# Reading a Thioesterase Surface: Greasy Strand, Charged Rim

The target is an acyl-CoA thioesterase from Tianweitania, a member of an enzyme family that splits fatty acyl-CoA into free fatty acid and coenzyme A. The site poses a mixed chemical problem. A strand and a neighboring helix offer greasy side chains, but charged residues of both signs sit among them. A binder has to cover the grease without leaving charges unpaired or facing their own kind.

Nothing here was made or tested in a laboratory: the structures, the rankings and the binding effects are all computed.

Target sequence: MTTIQAPESYPFHKTEGLRYSDTDRQGHVNNAVFATLLESGRVGIIYENGLSIAAKGCAFVIARVEIDFRAELTWPGTVDVATAVTRIGRSSVELSQALFQNNRCAALSRSVVVQMNEATRRSHELEEPARRSLGQWMIQANLTEGGAAVPA

Starting binder, 68 residues: GPSDEASIKLSLTPEYFDELDASSDPREVAERVVKRVAKRRGVTDPGTIEGYVEFLEQELRRVQRRLQ

The starting binder uses its first strand and two helices. On helix 3, Phe55 sits among the target's Phe34, Leu38, Val65, Ile67 and Phe69, while Glu59 and Arg62 form salt bridges with the target's Arg42 and Glu39. Substitutions are always in the binder. Each design starts from the best design so far, and its substitutions are carried forward, all together, only if it ranks better.

## Helix 3 and the first strand

What happens when helix 3 takes Glu54→Asp + Glu59→Arg + Arg62→Ile?

Prediction: it ranks far worse. Glu59 had packed on the target's Ala35 and paired with Arg42, and Arg62 had bonded to Thr36 and Glu39; Glu54 made only marginal contact. The model no longer places any of the three reliably. A likely factor is that Arg59 sets positive charge against the target's Arg42.

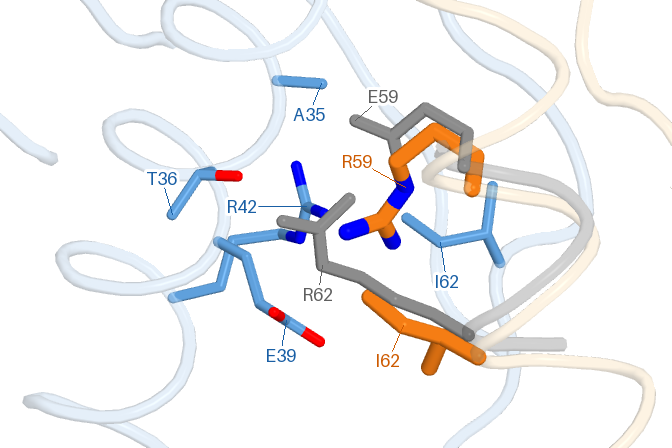
Close-up of Glu59→Arg and Arg62→Ile, laid onto the earlier design's pose, with target residues Ala35, Thr36, Glu39, Arg42 and Ile62; old side chains are gray, new ones orange and the target's blue. Only one of the repeated predictions is pictured each time, with dashes for its possible hydrogen bonds; only those that persist from model to model count as bonds in the text.

How does the design respond to Leu10→Glu and Leu12→Ile around strand 1, plus Glu54→Arg on helix 3?

Prediction: it ranks worse. All three original residues touch the target only lightly, Leu10 near Val65 and Glu66, Leu12 near Ile62, Ala63 and Arg64. The new side chains have no dependable position. Glu10 probably suits this spot poorly, since it brings negative charge toward a greasy valine and the target's own Glu66.

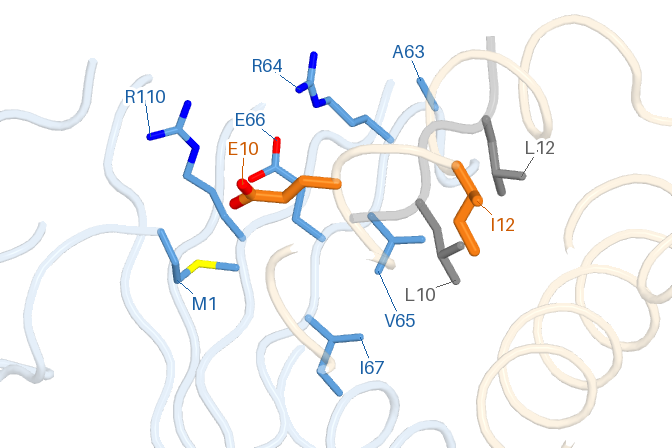
Close-up of Leu10→Glu and Leu12→Ile, laid onto the earlier design's pose, with target residues including Ala63, Arg64, Val65 and Glu66.

Suppose the changes are Leu12→Lys in the loop after strand 1 and Arg62→His + Val63→Tyr on helix 3. Better or worse?

Prediction: far worse. Leu12 and Val63 had brushed the target's strand, around Val61 to Arg64, while Arg62 held Thr36 and Glu39. None of the replacements settles into a trustworthy pose. One plausible problem is Lys12, whose positive charge gains little from Ile62 and Ala63 and is unwelcome near Arg64.

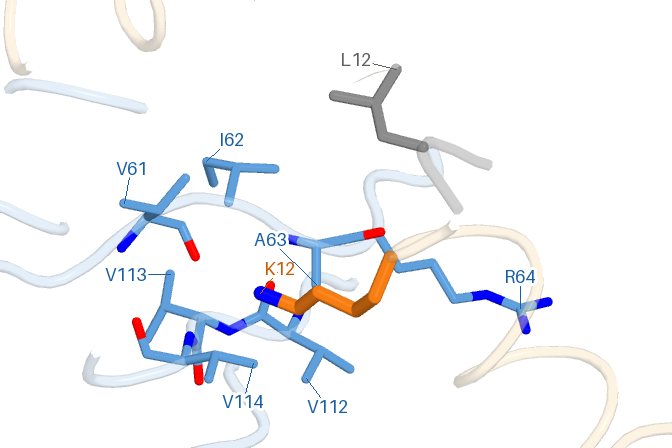
Close-up of Leu12→Lys, laid onto the earlier design's pose, with target residues including Val61, Ile62, Ala63 and Arg64.

Now try Ile8→Thr + Lys9→Met on strand 1, with Phe55→Leu on helix 3. Where does this design land?

Prediction: it is predicted to bind far worse. Ile8 had rested on the target's Phe69, Lys9 on Glu66, and Phe55 on seven residues of the greasy pocket. The model cannot place the new trio with confidence. Leu55 is smaller than phenylalanine and lacks its ring, so it probably fills the pocket less well, though the other two changes may share the blame.

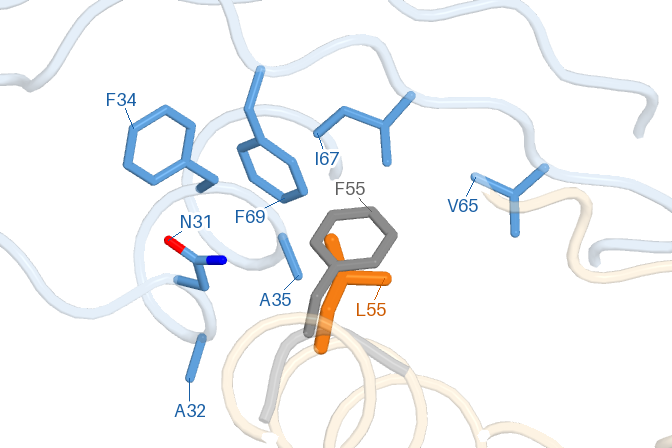
Close-up of Phe55→Leu, laid onto the earlier design's pose, with target residues Asn31, Ala32, Phe34, Ala35, Val65, Ile67 and Phe69.

## The helix face and the strand's leading edge

Does Ile8→Met on strand 1, paired with Gln58→Leu on helix 3, help?

Prediction: this design ranks worse. Ile8 had packed on the target's Phe69; Gln58 had packed on Ala32 and Ala35 and hydrogen-bonded to Thr36. Neither new contact can be read reliably. Leucine cannot replace a side-chain hydrogen bond, which may explain part of the loss.

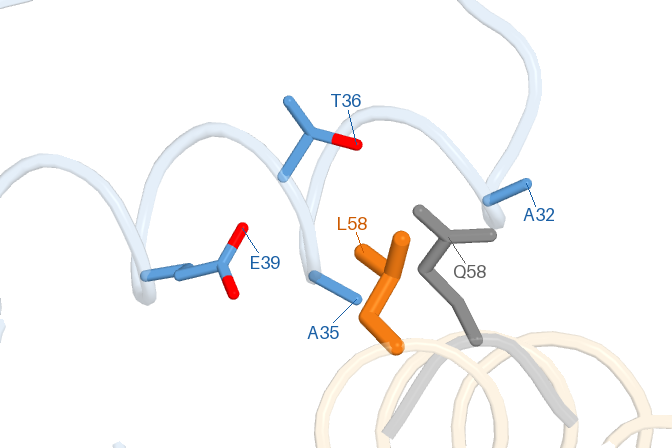
Close-up of Gln58→Leu with target residues Ala32, Ala35, Thr36 and Glu39.

What of Pro2→Tyr in the leading loop, joined by Ile8→Met + Ser11→Glu on strand 1?

Prediction: worse again. Pro2 had only grazed the target's Arg70, and Ser11 only Arg64 and Val65, while Ile8 packed on Phe69. The new residues lack a dependable pose, and the contacts do not show which change matters.

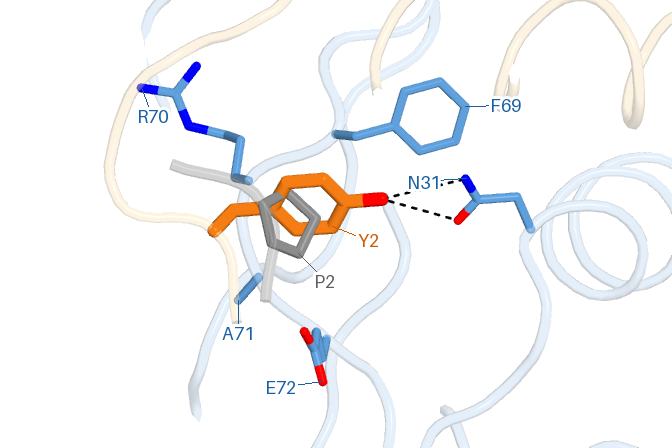
Close-up of Pro2→Tyr with target residues Asn31, Phe69, Arg70, Ala71 and Glu72.

Three contact residues change at once: Phe17→Leu on helix 1, and Phe55→Tyr + Arg66→Gly on helix 3. With what result?

Prediction: the design ranks far worse. Phe17 had covered the target's Val61 and Ala63, Phe55 the central pocket, and Arg66 had bonded to the backbone of Phe60 while packing on Val61. All three placements become unreliable. Glycine has no side chain with which to keep Arg66's contacts, a likely part of the cost.

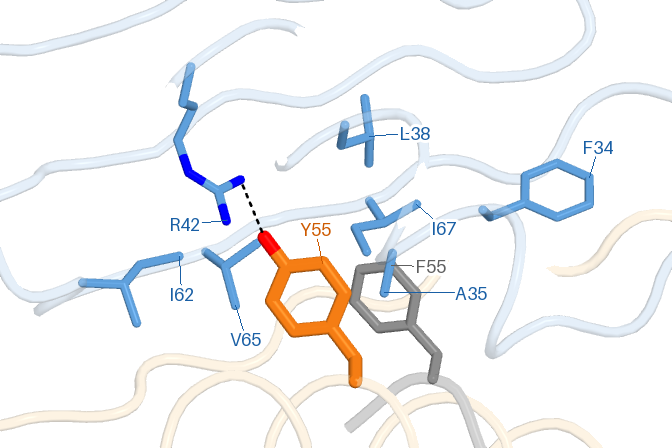
Close-up of Phe55→Tyr with target residues Phe34, Ala35, Leu38, Arg42, Ile62, Val65 and Ile67.

## The amino-terminal loop, helix 1 and the strand's far end

Consider Ala6→Arg in the loop before strand 1, together with Asp25→Ser, which lies away from the target. How does the design fare?

Prediction: it ranks better and becomes the best design so far. Ala6 had barely met the target's Asp68 and Phe69; Arg6 packs on Phe69 and its side chain hydrogen-bonds to that residue's backbone. Position 25 touches nothing before or after. Elsewhere Asp21 gains a salt bridge with Arg121, while Phe17 loses its packing on Ala63. The longer, polar arginine probably helps by reaching what alanine could not.

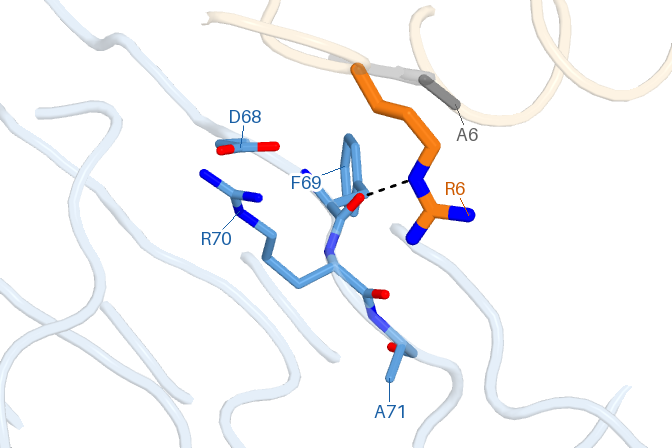
Close-up of Ala6→Arg with target residues Asp68, Phe69, Arg70 and Ala71.

Next come Ser3→Asn in the leading loop and Gly51→His + Glu59→Gln on helix 3. Gain or loss?

Prediction: a large loss. Ser3 had no steady contact, Gly51's backbone had hydrogen-bonded to the target's Asn31, and Glu59 had paired with Arg42. The model is unsure of all three replacements. Glutamine is close to glutamate in size but carries no charge, so it cannot form the salt bridge; that loss is a reasonable suspect.

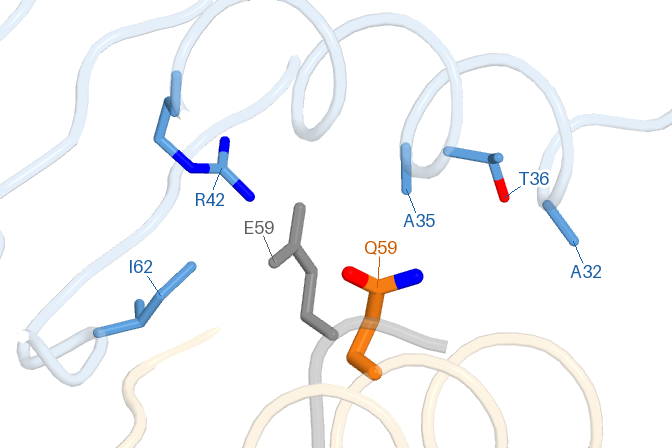
Close-up of Glu59→Gln with target residues Ala32, Ala35, Thr36, Arg42 and Ile62.

Can the interface take more aromatic bulk through Leu12→Phe + Phe17→Tyr + Gly51→Tyr?

Prediction: it ranks far worse. In the best design so far, Leu12 pairs backbone to backbone with the target's Ala63 and packs on it, Phe17 packs on Met116, and Gly51 bonds to Asn31 through its backbone. None of these survives in a pose worth trusting. Tyrosine may simply be too large where glycine sat close to the target.

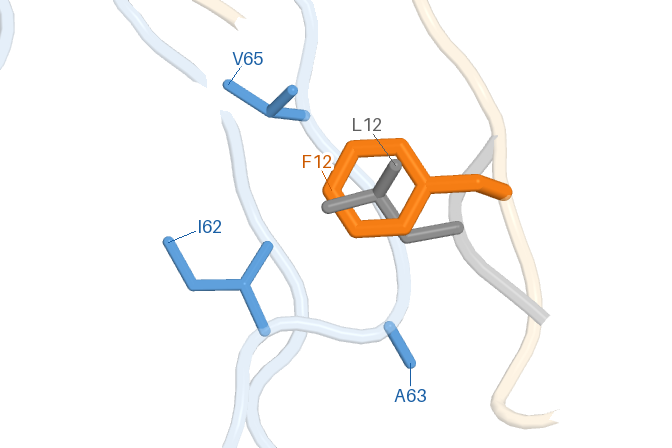
Close-up of Leu12→Phe with target residues Ile62, Ala63 and Val65.

Leu12→Phe returns, this time with Tyr52→Phe on helix 3. What changes?

Prediction: this design ranks worse. Phe12 keeps its backbone pairing with the target's Ala63 and spreads its packing to Ile62 and Val65; Phe52 still packs on Phe69. Glu54 gains packing on Ala32, but Arg62 loses its hydrogen bond to Thr36. Contacts mostly grow, so they do not account for the drop.

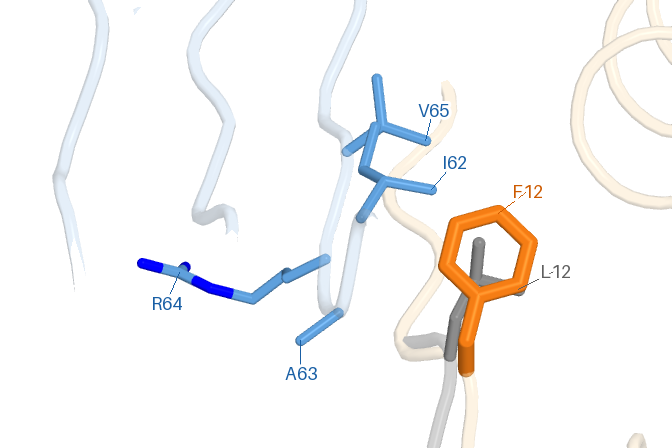
Close-up of Leu12→Phe with target residues Ile62, Ala63, Arg64 and Val65.

Would Leu10→Met on strand 1 and Phe17→Val on helix 1 improve matters?

Prediction: no, the design is predicted to bind worse. Met10 keeps the backbone pairing with the target's Val65 and adds packing there. Val17, however, loses Phe17's packing on Met116 and only skims Arg121. Valine's smaller size is the likelier weakness, though the two changes are not separated.

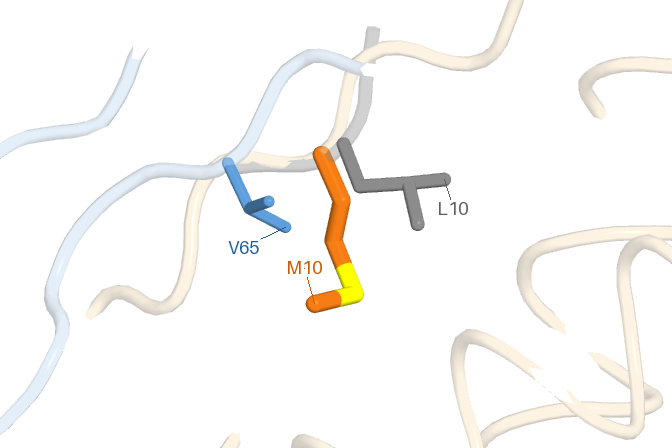
Close-up of Leu10→Met with target residue Val65.

Here two charged residues become greasy or small and one acid is shortened: Asp21→Leu on helix 1, with Glu54→Asp + Arg62→Ala on helix 3. What follows?

Prediction: the design ranks better, and all three substitutions join the best design so far. Leu21 trades a salt bridge with the target's Arg121 for packing on it, and Asp54 touches as lightly as Glu54 did. Ala62 gives up the bonds to Thr36 and Glu39, but the binder's Arg65 now pairs with Glu39. That replacement salt bridge may offset the loss. Phe17 also loses its packing on Met116.

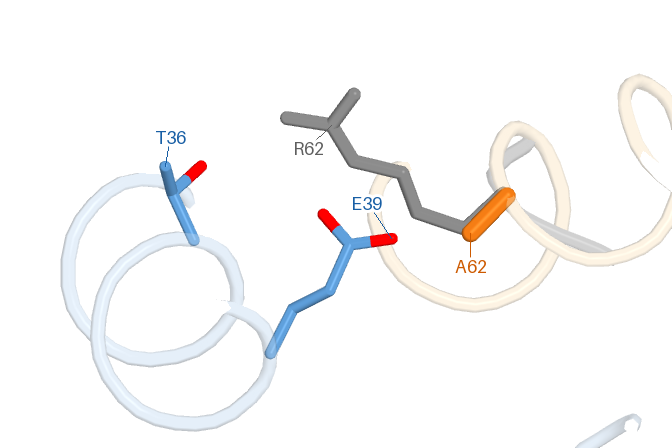
Close-up of Arg62→Ala with target residues Thr36 and Glu39.

## The loop, strand 1 and the helices together

What do Arg6→Met, Phe17→Leu and Glu59→Asp do to the loop, helix 1 and helix 3?

Prediction: the design falls far behind. Arg6 had bonded to and packed on the target's Phe69, Glu59 had held Arg42 and Ala35, and Phe17 was touching Val61 and Ile62 only lightly. The new poses are all doubtful. Aspartate keeps the negative charge but is shorter, so it may reach Arg42 less well.

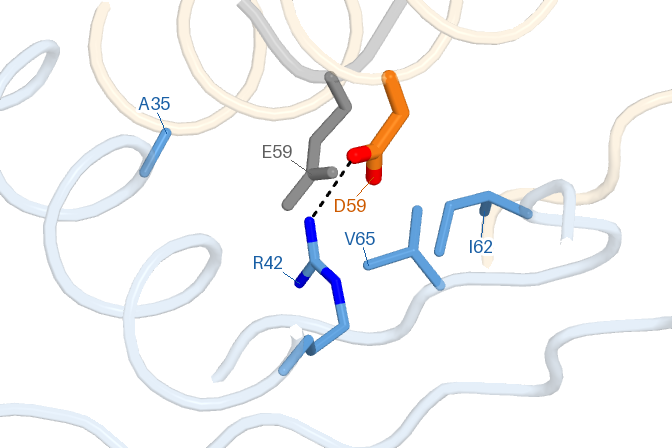
Close-up of Glu59→Asp with target residues Ala35, Arg42, Ile62 and Val65.

Larger rings go onto strand 1 with Ile8→Tyr + Leu10→Trp, while helix 1 takes Leu21→Val. Does the trade pay?

Prediction: it ranks worse. Tyr8 keeps its backbone pairing with the target's Ile67 and adds packing; Trp10 keeps both its pairing with Val65 and its packing there. Phe17 regains Met116. Against this, Val21 barely meets Arg121, Arg6 loses its packing on Phe69, and Leu12 loses Ile62. Perhaps the bulky rings disturb their neighbors, but the contacts alone do not settle it.

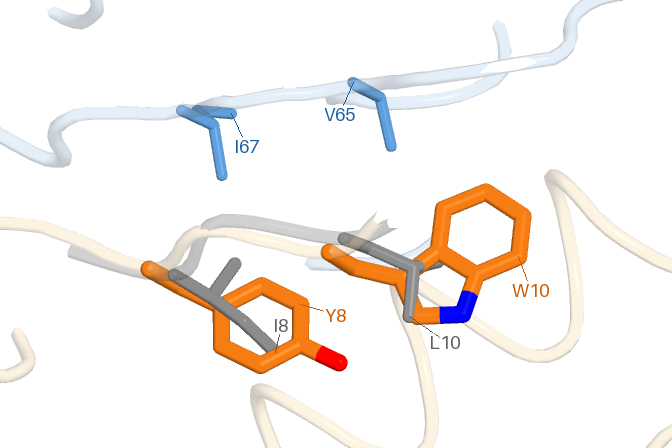
Close-up of Ile8→Tyr and Leu10→Trp with target residues Val65 and Ile67.

Helix 3 now takes Asp54→Ser + Glu59→Lys + Arg65→Phe. What is the effect?

Prediction: the design ranks far worse. Glu59's salt bridge with the target's Arg42 and Arg65's with Glu39 are the main contacts at stake, since Asp54 is marginal. No new side chain is placed with confidence. Lys59 would put positive charge near Arg42, a probable source of repulsion.

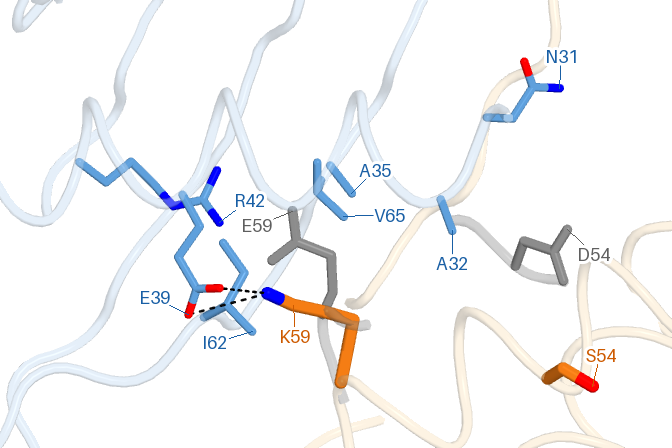
Close-up of Glu59→Lys and Asp54→Ser with target residues including Asn31, Ala35, Glu39 and Arg42.

How about Leu10→Phe on strand 1, Pro14→Glu on helix 1 and Tyr52→Phe on helix 3?

Prediction: this one ranks better and becomes the best design so far. Phe10 retains the backbone pairing and packing at the target's Val65, Phe52 still packs on Phe69, and Glu14 comes lightly near Arg121. Arg6 gains a salt bridge with Glu72, and Phe17 packs on Met116 again. Phenylalanine's greasy ring suits Val65, but these contacts cannot say which substitution brings the gain.

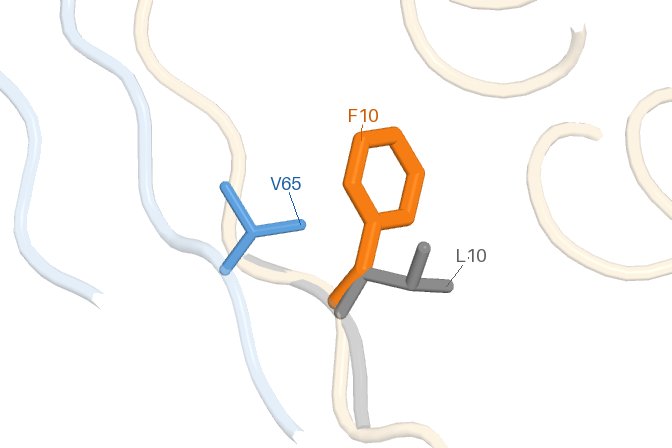
Close-up of Leu10→Phe with target residue Val65.

Is there anything to be had from Lys9→Arg on strand 1 with Leu12→Phe in the loop?

Prediction: the design ranks about level, so the best design so far stands. Arg9 packs on the target's Glu66 just as Lys9 did, which fits a swap between two positive side chains. Phe12 keeps its pairing with Ala63 and adds packing on Ile62 and Arg64, while Asp54 gains Asn30. The extra contact brings no predicted advantage.

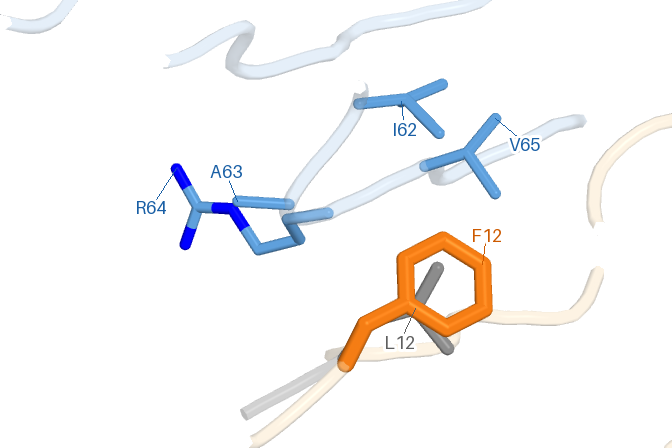
Close-up of Leu12→Phe with target residues Ile62, Ala63, Arg64 and Val65.

And Ile8→Met + Ser11→Asp on strand 1, with Val63→Ile on helix 3?

Prediction: it ranks better, and the three substitutions are carried forward. Met8 keeps the backbone pairing with the target's Ile67. Asp11 forms a salt bridge with Arg64, where serine had scarcely touched it, and Ile63 packs on Val61 and Ile62. Phe52 also reaches Ile67. Lys9 packs on Arg64 despite their like charges, and Arg6 loses its bridge to Glu72. The opposite charges of Asp11 and Arg64 offer a sensible, if unisolated, reason for the gain.

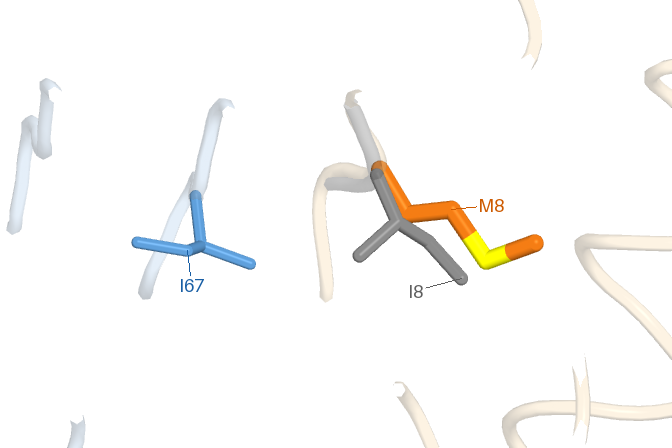
Close-up of Ile8→Met with target residue Ile67.

This last design is the overall best. It ranks far better than the starting binder, and its interface is modelled with confidence.

Final binder: GPSDERSMKFDLTEEYFDELLASSSPREVAERVVKRVAKRRGVTDPGTIEGFVDFLEQELRAIQRRLQ

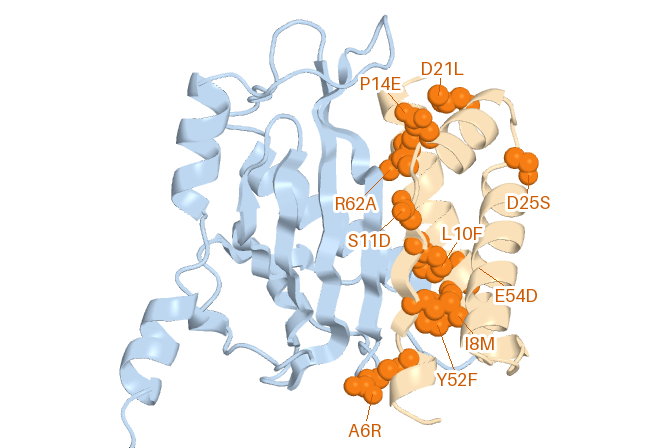
The whole final complex, with the target in pale blue, the binder in pale orange, and the side chains that differ from the start as orange spheres.

## What this target wants from a binder

The predictions favor a large aromatic side chain at the center. Phe55 fills the pocket formed by the target's Asn31, Phe34, Ala35, Leu38, Val65, Ile67 and Phe69, and the designs with leucine or tyrosine there rank far worse. Phe52 adds packing on Ile67 and Phe69. Phe17 covers Val61 and Met116; leucine, tyrosine and valine there all appear in losing designs, though never alone.

Around the grease, charge should be matched. Glu59 faces Arg42, and every design that replaces it, with arginine, lysine, glutamine or even aspartate, ranks far worse, always alongside other changes. Arg65 pairs with Glu39, and Asp11 with Arg64. Arg62 proves replaceable by alanine in a design where Arg65 takes over Glu39.

Along strand 1, the backbone pairing with Val65 and Ile67 deserves protection, with greasy side chains at positions 8 and 10. Phe10 appears in a winning design, while glutamate, methionine and tryptophan appear in losing ones. Met8 occurs in both kinds, so its partners matter. Arg6 suits the edge by Phe69, and Gly51 is best left small beside Asn31.

What to avoid is like charge facing Arg42, shrinking the central aromatic, and assuming that more contact means better binding: Phe12 widens its packing twice without a predicted gain. Because substitutions arrive in groups, these are leanings rather than proofs.